The target was a tRNA adenosine deaminase-associated protein from Actinomycetes: MAYFTAVLSPEGSGDDRDWRSVDIDLEAGSPDELGDALRGAVDDDDVPVLAVLEREDEWFALVRTDGGVDVRVFVSDAVAAADSAYAPLFAELPPAAAVVGEDGAEGGAGASEPDEDEVPATRPEPPVVEDVWAGDPELLTDLGCPAEVLVRLAGSGADPSAATVEIGEVLGFADVLESLR

The starting design was a minibinder of 73 residues: SNEEFREFLYRSMNAFRIVLRMAKARGSREYLILLLPKFFERNAKKMEKFSLERQMEVLRELAKIFEEWLRQQ

Predicted complex (target, then binder):
């Protein structure tokens, strides 16, 4: 099982944005170490740095810093990613099902009273949350990739490399990303 | 090899703790129902190459972790 990693940083702004690869070592074992490596890749605290991580056939992840202390993470399959060298990045991420968890107890445990309190003719079907993504789906929204795109790619079962290329097509780094393969 | 098995065992235990930690952060019951079957399906496929005795050792260690987690809920 192989990893692919790429570190990318945009140059310019708006529609004139160009992406460049940044040659850094991503063998960091913790979020702090990875964040430090990403910040060290650029001198400008306002320039975002984006790491693209892929585990062949299993998951992709996006790690971003804008030069501050915060490292933002999205992972497409938190269960698979928990068994990886990057697992410390994912341990504290909010899960995709966070909104459905406790409130879905009636839905999930709806066996207790769903029949009797279903006065409306059509009760909205509780969402079937099968997504195992975690983290911040809005990680790239300000750069032009809506959260819906990340969630869709994570939930579709798409090949991780195809998913990251699609994200790169939205943001303009697909050619750079493919050149690193 | 024994080294390969010990590495797999450690990684499986660590991954399981991470999955349970995620469940603690949100309503545990629904998250466990979603994630545990996927974890065990993936883990079972990966450990097929080990002897049955070793597979049972992995499952026993995961059960200990789960029991500890349950006592803390």
């Amino acid at each position: 099982m192989a990893y692919f990693t790429a570190v990318l940083s945009p140059e310019g702004s708006g529609d004139d944005r160009d992406w460049r690869s940044v040659d850094i070592d991503l063998e960091a074992g913790s979020p702090d170490e990875l964040g430090d490596a990403l910040r060290g890749a650029v001198d400008d605290d306002d320039v975002p740095v984006l790491a693209v991580l892929e585990r062949e056939d299993e998951w992709f992840a996006l790690v971003r810093t804008d030069g501050g202390v915060d490292v933002r993470v999205f992972v497409s399959d938190a269960v698979a990613a928990a068994d990886s060298a990057y697992a410390p990045l994912f341990a504290e991420l909010p899960p995709a099902a966070a909104v459905v968890g406790e409130d879905g107890a009636e839905g999930g445990a709806g066996a207790s009273e769903p029949d009797e309190d279903e006065v409306p003719a059509t009760r909205p079907e509780p969402p079937v949350v099968e997504d195992v993504w975690a983290g911040d789906p809005e990680l790239l929204t300000d750069l032009g990739c809506p959260a819906e795109v990340l969630v869709r790619l994570a939930g579709s079962g798409a090949d991780p490399s195809a998913a990251t290329v699609e994200i790169g097509e939205v943001l303009g780094f697909a050619d750079v990303l493919e050149s690193l393969r | 090899s024994n080294e390969e098995f010990r590495e797999f065992l450690y990684r499986s235990m660590n991954a399981f703790r991470i999955v349970l930690r995620m469940a603690k952060a949100r309503g545990s019951r629904e998250y466990l129902i979603l994630l545990l079957p996927k974890f065990f399906e993936r883990n079972a496929k990966k450990m097929e190459k080990f002897s049955l005795e070793r597979q049972m050792e992995v499952l026993r260690e995961l059960a200990k972790i789960f029991e500890e987690w349950l006592r803390q809920q």

The site combined a nonpolar patch, including target A78, V79, A82, A87, F90 and A91, with the acidic E58 and D83 and loops carrying P95 and V132. The binder covered the patch with A15, I18 and M22 from helix 1 and L35 and F39 from helix 2, while its R11 and R42 met the acidic residues. All structures and binding effects described here were computed, and none was measured. The starting sequence served as the first working design.

L35V/F39K probably impaired binding severely. In helix 2, binder L35 had rested against target V79 and V132, and binder F39 against V79. The variant could not be placed reliably on the target. Shortening one side chain and charging the other plausibly spoiled the nonpolar cover over V79, though their effects could not be separated.

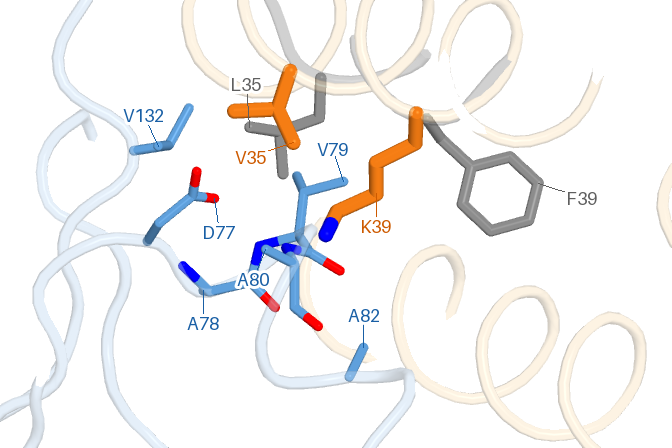
L35V/F39K laid onto the earlier pose, with old side chains gray, new ones orange, and target residues, including V79 and V132, blue. Dashes in these pictures mark polar contacts in a single prediction; the text counts only contacts that most of the models share.

The F39Y/R42P variant, modelled with the target, was seemingly a weaker binder. Binder R42 had formed salt bridges with target E58 and D83, close to where binder F39 met target V79, and no dependable complex emerged after the change. Proline removes the charge and tends to disrupt a helix, while tyrosine brings a hydroxyl to a nonpolar contact. Either could have contributed.

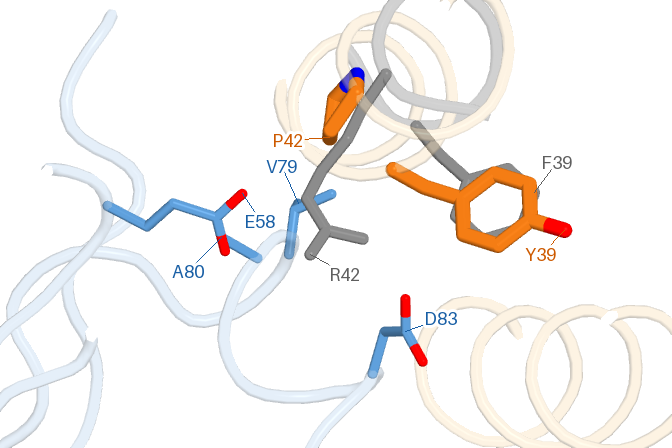
F39Y/R42P laid onto the earlier pose, beside target E58, V79 and D83.

Y31E was probably a change for the worse. The ring of binder Y31, in helix 2, had leaned on target P95, and with glutamate the binding geometry became uncertain. A charged carboxylate was presumably a poor replacement for a broad aromatic surface.

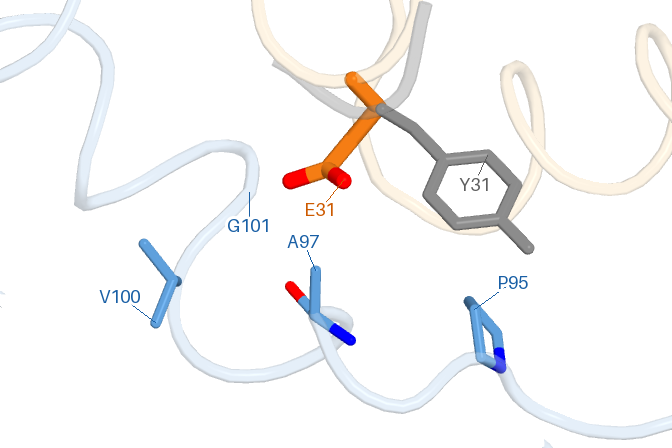
Y31E laid onto the earlier pose, near target P95 and A97.

With M22I swapped in, the binder was predicted to be stronger, and this became the working design. Like methionine, the helix 1 isoleucine touched target A78 and F90, but the binder shifted. Its R26 and Y31 left target P95 and hydrogen-bonded to the backbone of target W133. The shorter, branched side chain may have let the binder settle where those bonds could form.

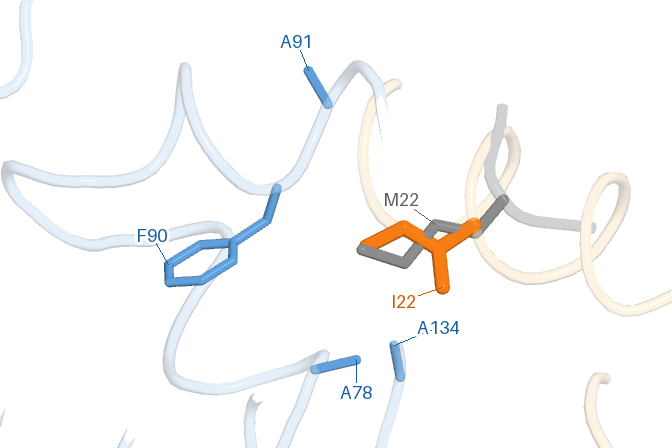
M22I with target A78, F90, A91 and A134.

Predicted binding after R11E deteriorated. Binder R11, in helix 1, had held target D83 through a salt bridge and a hydrogen bond to its backbone, whereas glutamate found no lasting partner. Repulsion between the carboxylates was a likely cause.

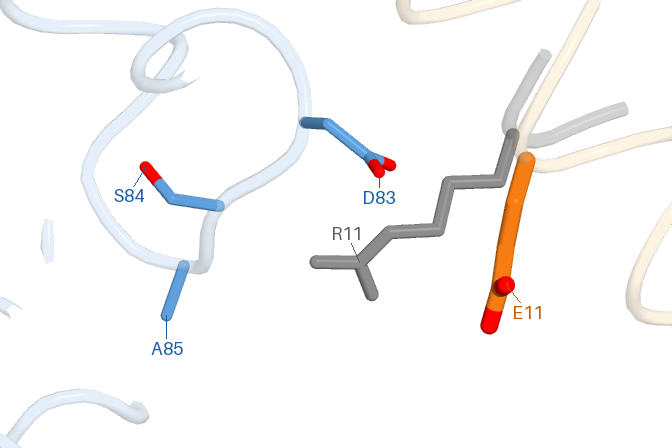
R11E with target D83, S84 and A85.

After V19Y/R26F, the computed affinity was much lower. In helix 1, V19 had only grazed target A78, V79 and A82, while binder R26 had bonded to the backbone of target W133. The variant had no well-defined position. Tyrosine may have crowded the patch, and a phenylalanine side chain cannot donate that hydrogen bond.

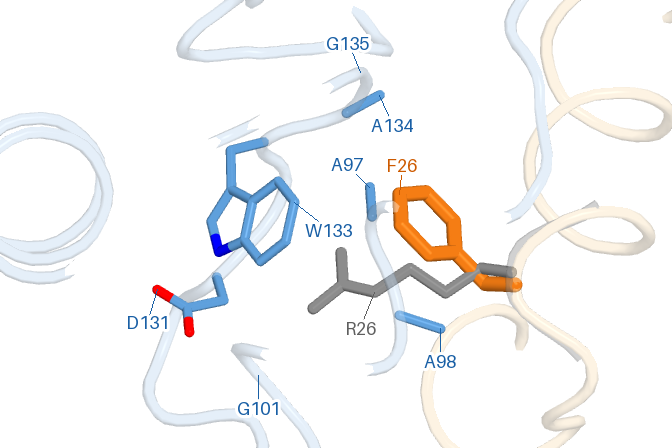
R26F laid onto the earlier pose, near target D131, W133 and A134.

I22L/R26Q probably impaired binding. Leucine kept target A78 but exchanged F90 for A134, and glutamine merely brushed target W133, without the hydrogen bond. Binder V19 gained contact with target V79, apparently too little to offset the altered shape at position 22, the shorter reach at 26, or both.

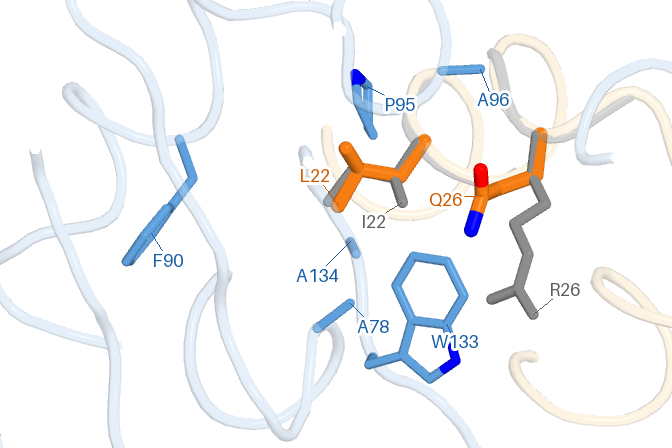
I22L/R26Q near target A78, F90 and W133, with the old binder laid onto the new pose.

Modelled in the complex, the R11K variant seemed no different as a binder, and R11 was retained. Lysine kept the positive charge but made no persistent contact with target D83, which suggested that the arginine's bonds there contributed little.

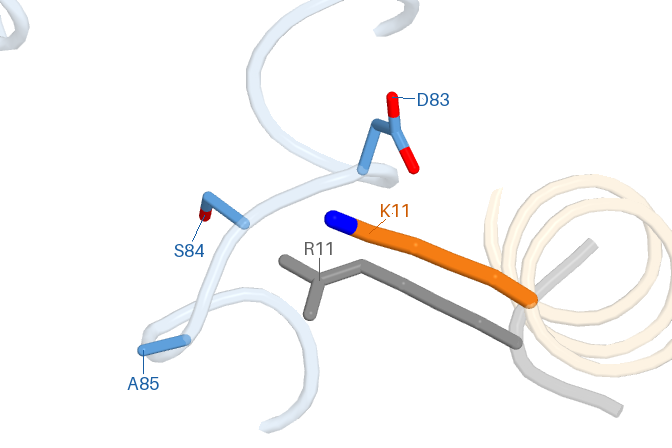
R11K with target D83, S84 and A85.

A25F/L34Y probably gave a far worse binder. In helix 1, A25 had lain just within reach of target L93 and P95, and in helix 2, L34 had rested on target E130 and V132. No reliable arrangement was found for the variant, perhaps because one or both rings were too bulky for these loops.

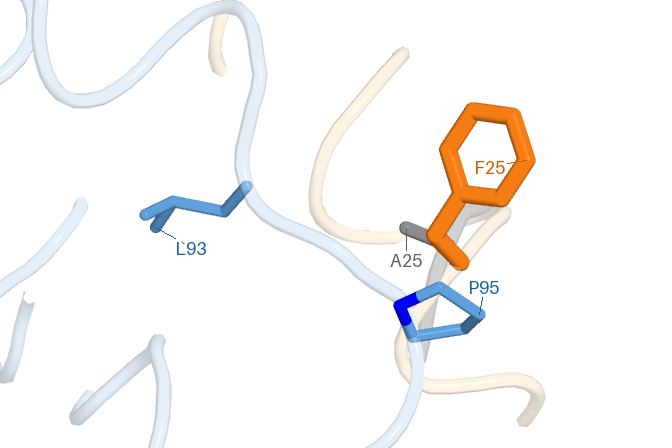
A25F laid onto the earlier pose, beside target L93 and P95.

Swapping in R21L/R26Y left a binder expected to be much weaker. Binder R21, in helix 1, had only skimmed target A91, whereas binder R26 had engaged target W133, and the variant's placement was uncertain. Suspicion again fell on the loss of R26, although it had not been replaced alone.

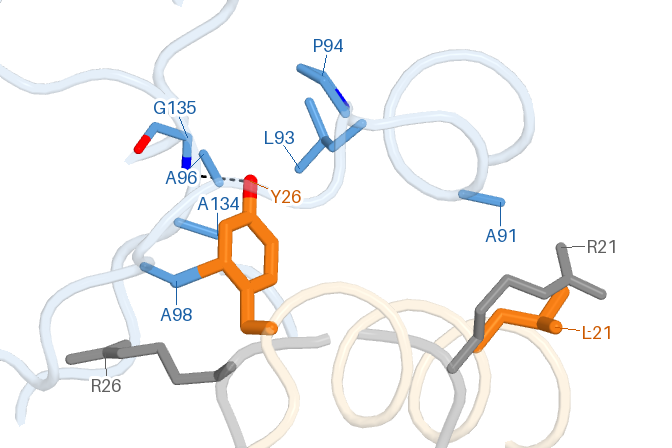
R21L/R26Y with target A91, L93, A96 and A134.

Modelled binding after I22M/Y31F deteriorated sharply. Binder I22 had sat against target A78 and F90, and binder Y31 had hydrogen-bonded to the backbone of target V132 and W133. No convincing complex remained. The return to methionine undid an earlier gain, and losing the tyrosine hydroxyl may have added to the cost.

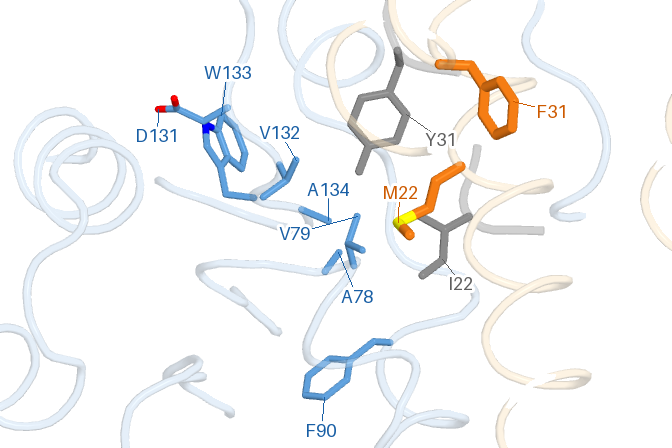
I22M/Y31F with target A78, F90, V132 and W133.

After I22H/K38F, the predicted affinity was far lower. Histidine put a polar ring where isoleucine had met target A78 and F90, and phenylalanine replaced a flexible helix 2 lysine that had lain along target V132. Either might have fitted poorly, but the modelled complex was too uncertain to show how.

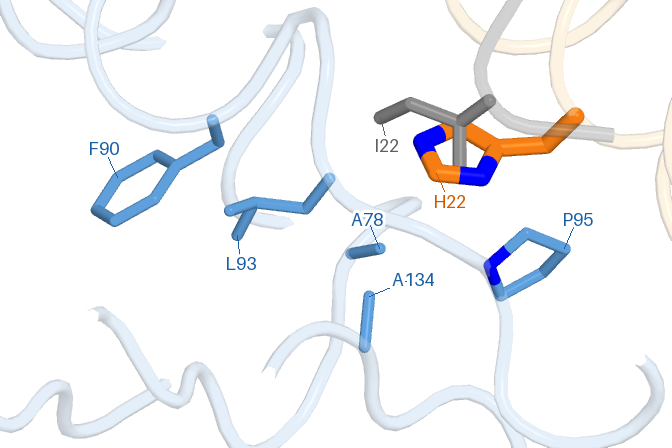
I22H with target A78, F90 and L93.

R11Q probably made no difference to binding and was not carried forward. Glutamine replaced the salt bridge to target D83 with a hydrogen bond. Taken with the lysine and glutamate designs, this implied that position 11 could do without a positive charge but disfavored a negative one.

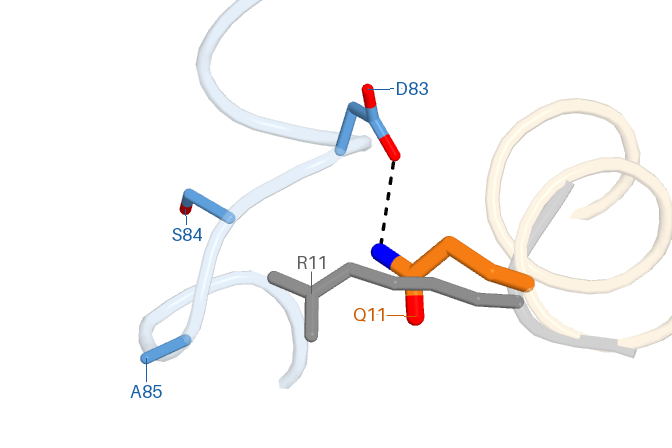
R11Q with target D83, S84 and A85.

The R21K/L34Q variant, as modelled, appeared a much stronger binder and became the working design. Lysine grazed target A91 as arginine had. Glutamine traded leucine's contacts with target E130 and V132 for a hydrogen bond to the backbone of D131. Elsewhere, binder A25 reached target L93, and binder K38 left target V132. A polar side chain may have suited this acidic loop better, but neither substitution was tested alone.

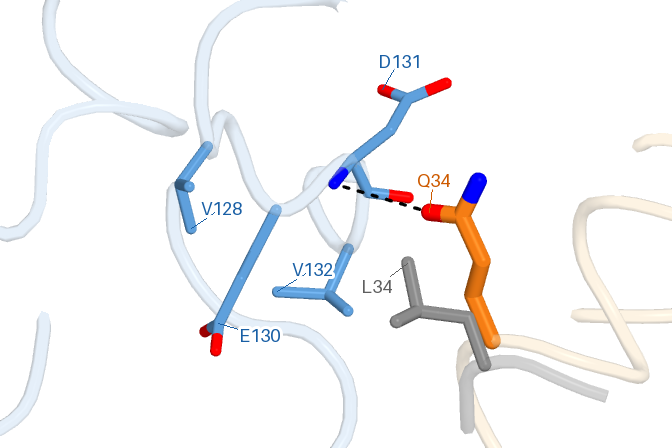
L34Q with target E130, D131 and V132.

Y31E/L35F was probably a large change for the worse. Phenylalanine preserved leucine's contacts with target V79 and V132, but glutamate lost tyrosine's hold on V132 and the W133 backbone. Binder I22 and A25 also parted from target L93, though binder K38 regained target V132. The earlier Y31E result pointed to glutamate without clearing phenylalanine.

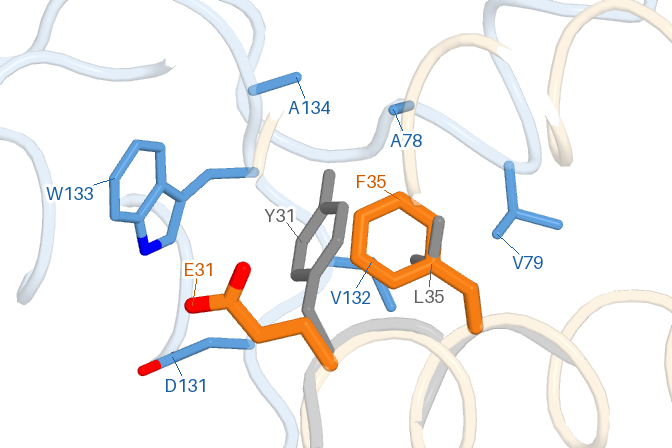
Y31E/L35F with target V79, V132 and W133.

With I18T swapped in, the binder ended up much weaker in the prediction. In helix 1, I18 had spanned target A82, A87 and A91, and the smaller, more polar threonine lost A87. Poorer cover of these alanines was a plausible cause.

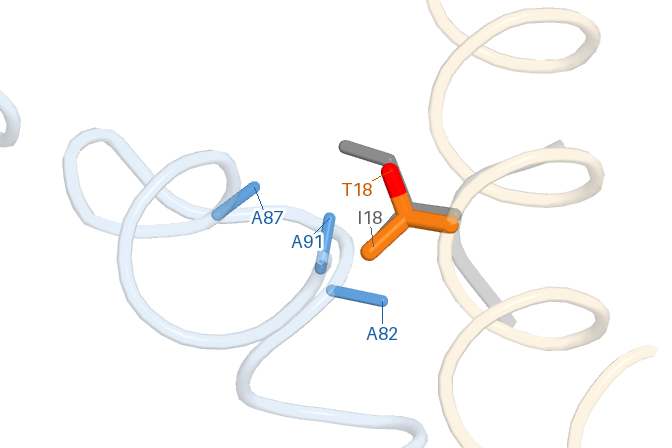
I18T with target A82, A87 and A91.

Computed binding after I18T/P37R improved over the working design, and both substitutions were kept. Threonine again lacked contact with target A87, and neither proline nor arginine at binder position 37 steadily touched the target. However, binder K38 regained target V132, and binder R42 settled against target D83. Since I18T alone had been harmful, the gain pointed to P37R. Its own contacts offered no explanation, but removing a proline may have steadied helix 2 enough to outweigh the cost of threonine.

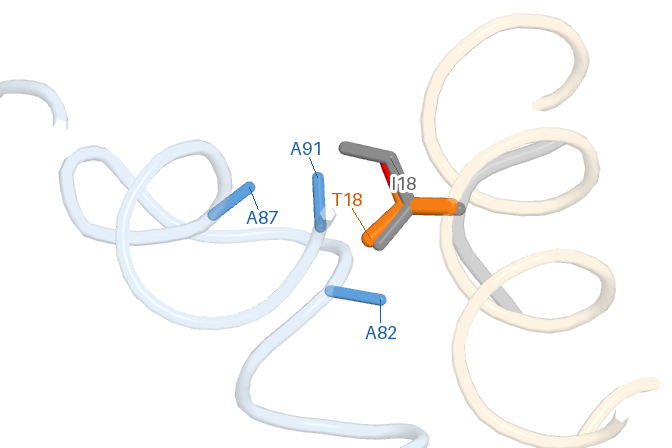
I18T, from the I18T/P37R design, with target A82, A87 and A91.

This design, carrying I18T/R21K/I22 in place of the original methionine together with L34Q/P37R, was the best of the series and was predicted to bind far better than the start, with a confidently modelled interface: SNEEFREFLYRSMNAFRTVLKIAKARGSREYLIQLLRKFFERNAKKMEKFSLERQMEVLRELAKIFEEWLRQQ

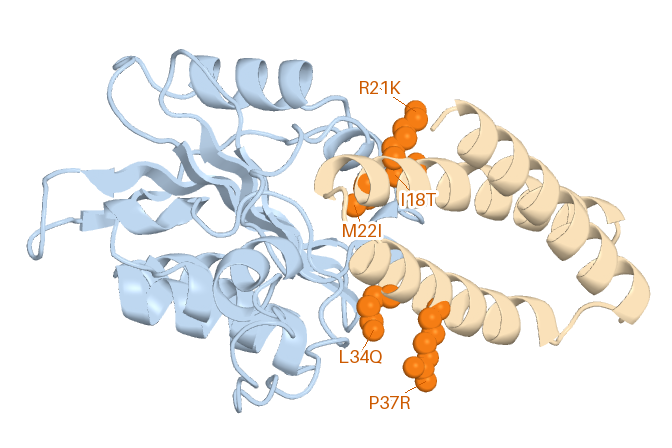
The final complex, with the target pale blue, the binder pale orange, and side chains that differ from the start as orange spheres.

Overall, the predictions favored a nonpolar center with polar anchors around it. At the center, binder I22 fitted against target A78, F90 and L93, and binder L35 and F39 covered target V79. Isoleucine was preferred to methionine at position 22 and, in the direct comparison, to threonine at 18, even though the final design carried threonine. Around the center, the favored side chains were R26 and Y31, which donated hydrogen bonds to the backbone of target W133, and R42, which paired with target E58 and D83. Glutamine at 34 with lysine at 21 was favored as a pair, although the Q34 hydrogen bond was not evident in the final complex. Position 11 accepted arginine, lysine or glutamine.

The predictions disfavored glutamate at binder positions 11 and 31, and preferred arginine to proline at 37. Evidence from paired substitutions alone also argued against replacing R26, against lysine at 39 or proline at 42, and against aromatic rings at 19, 22, 25, 34 and 38.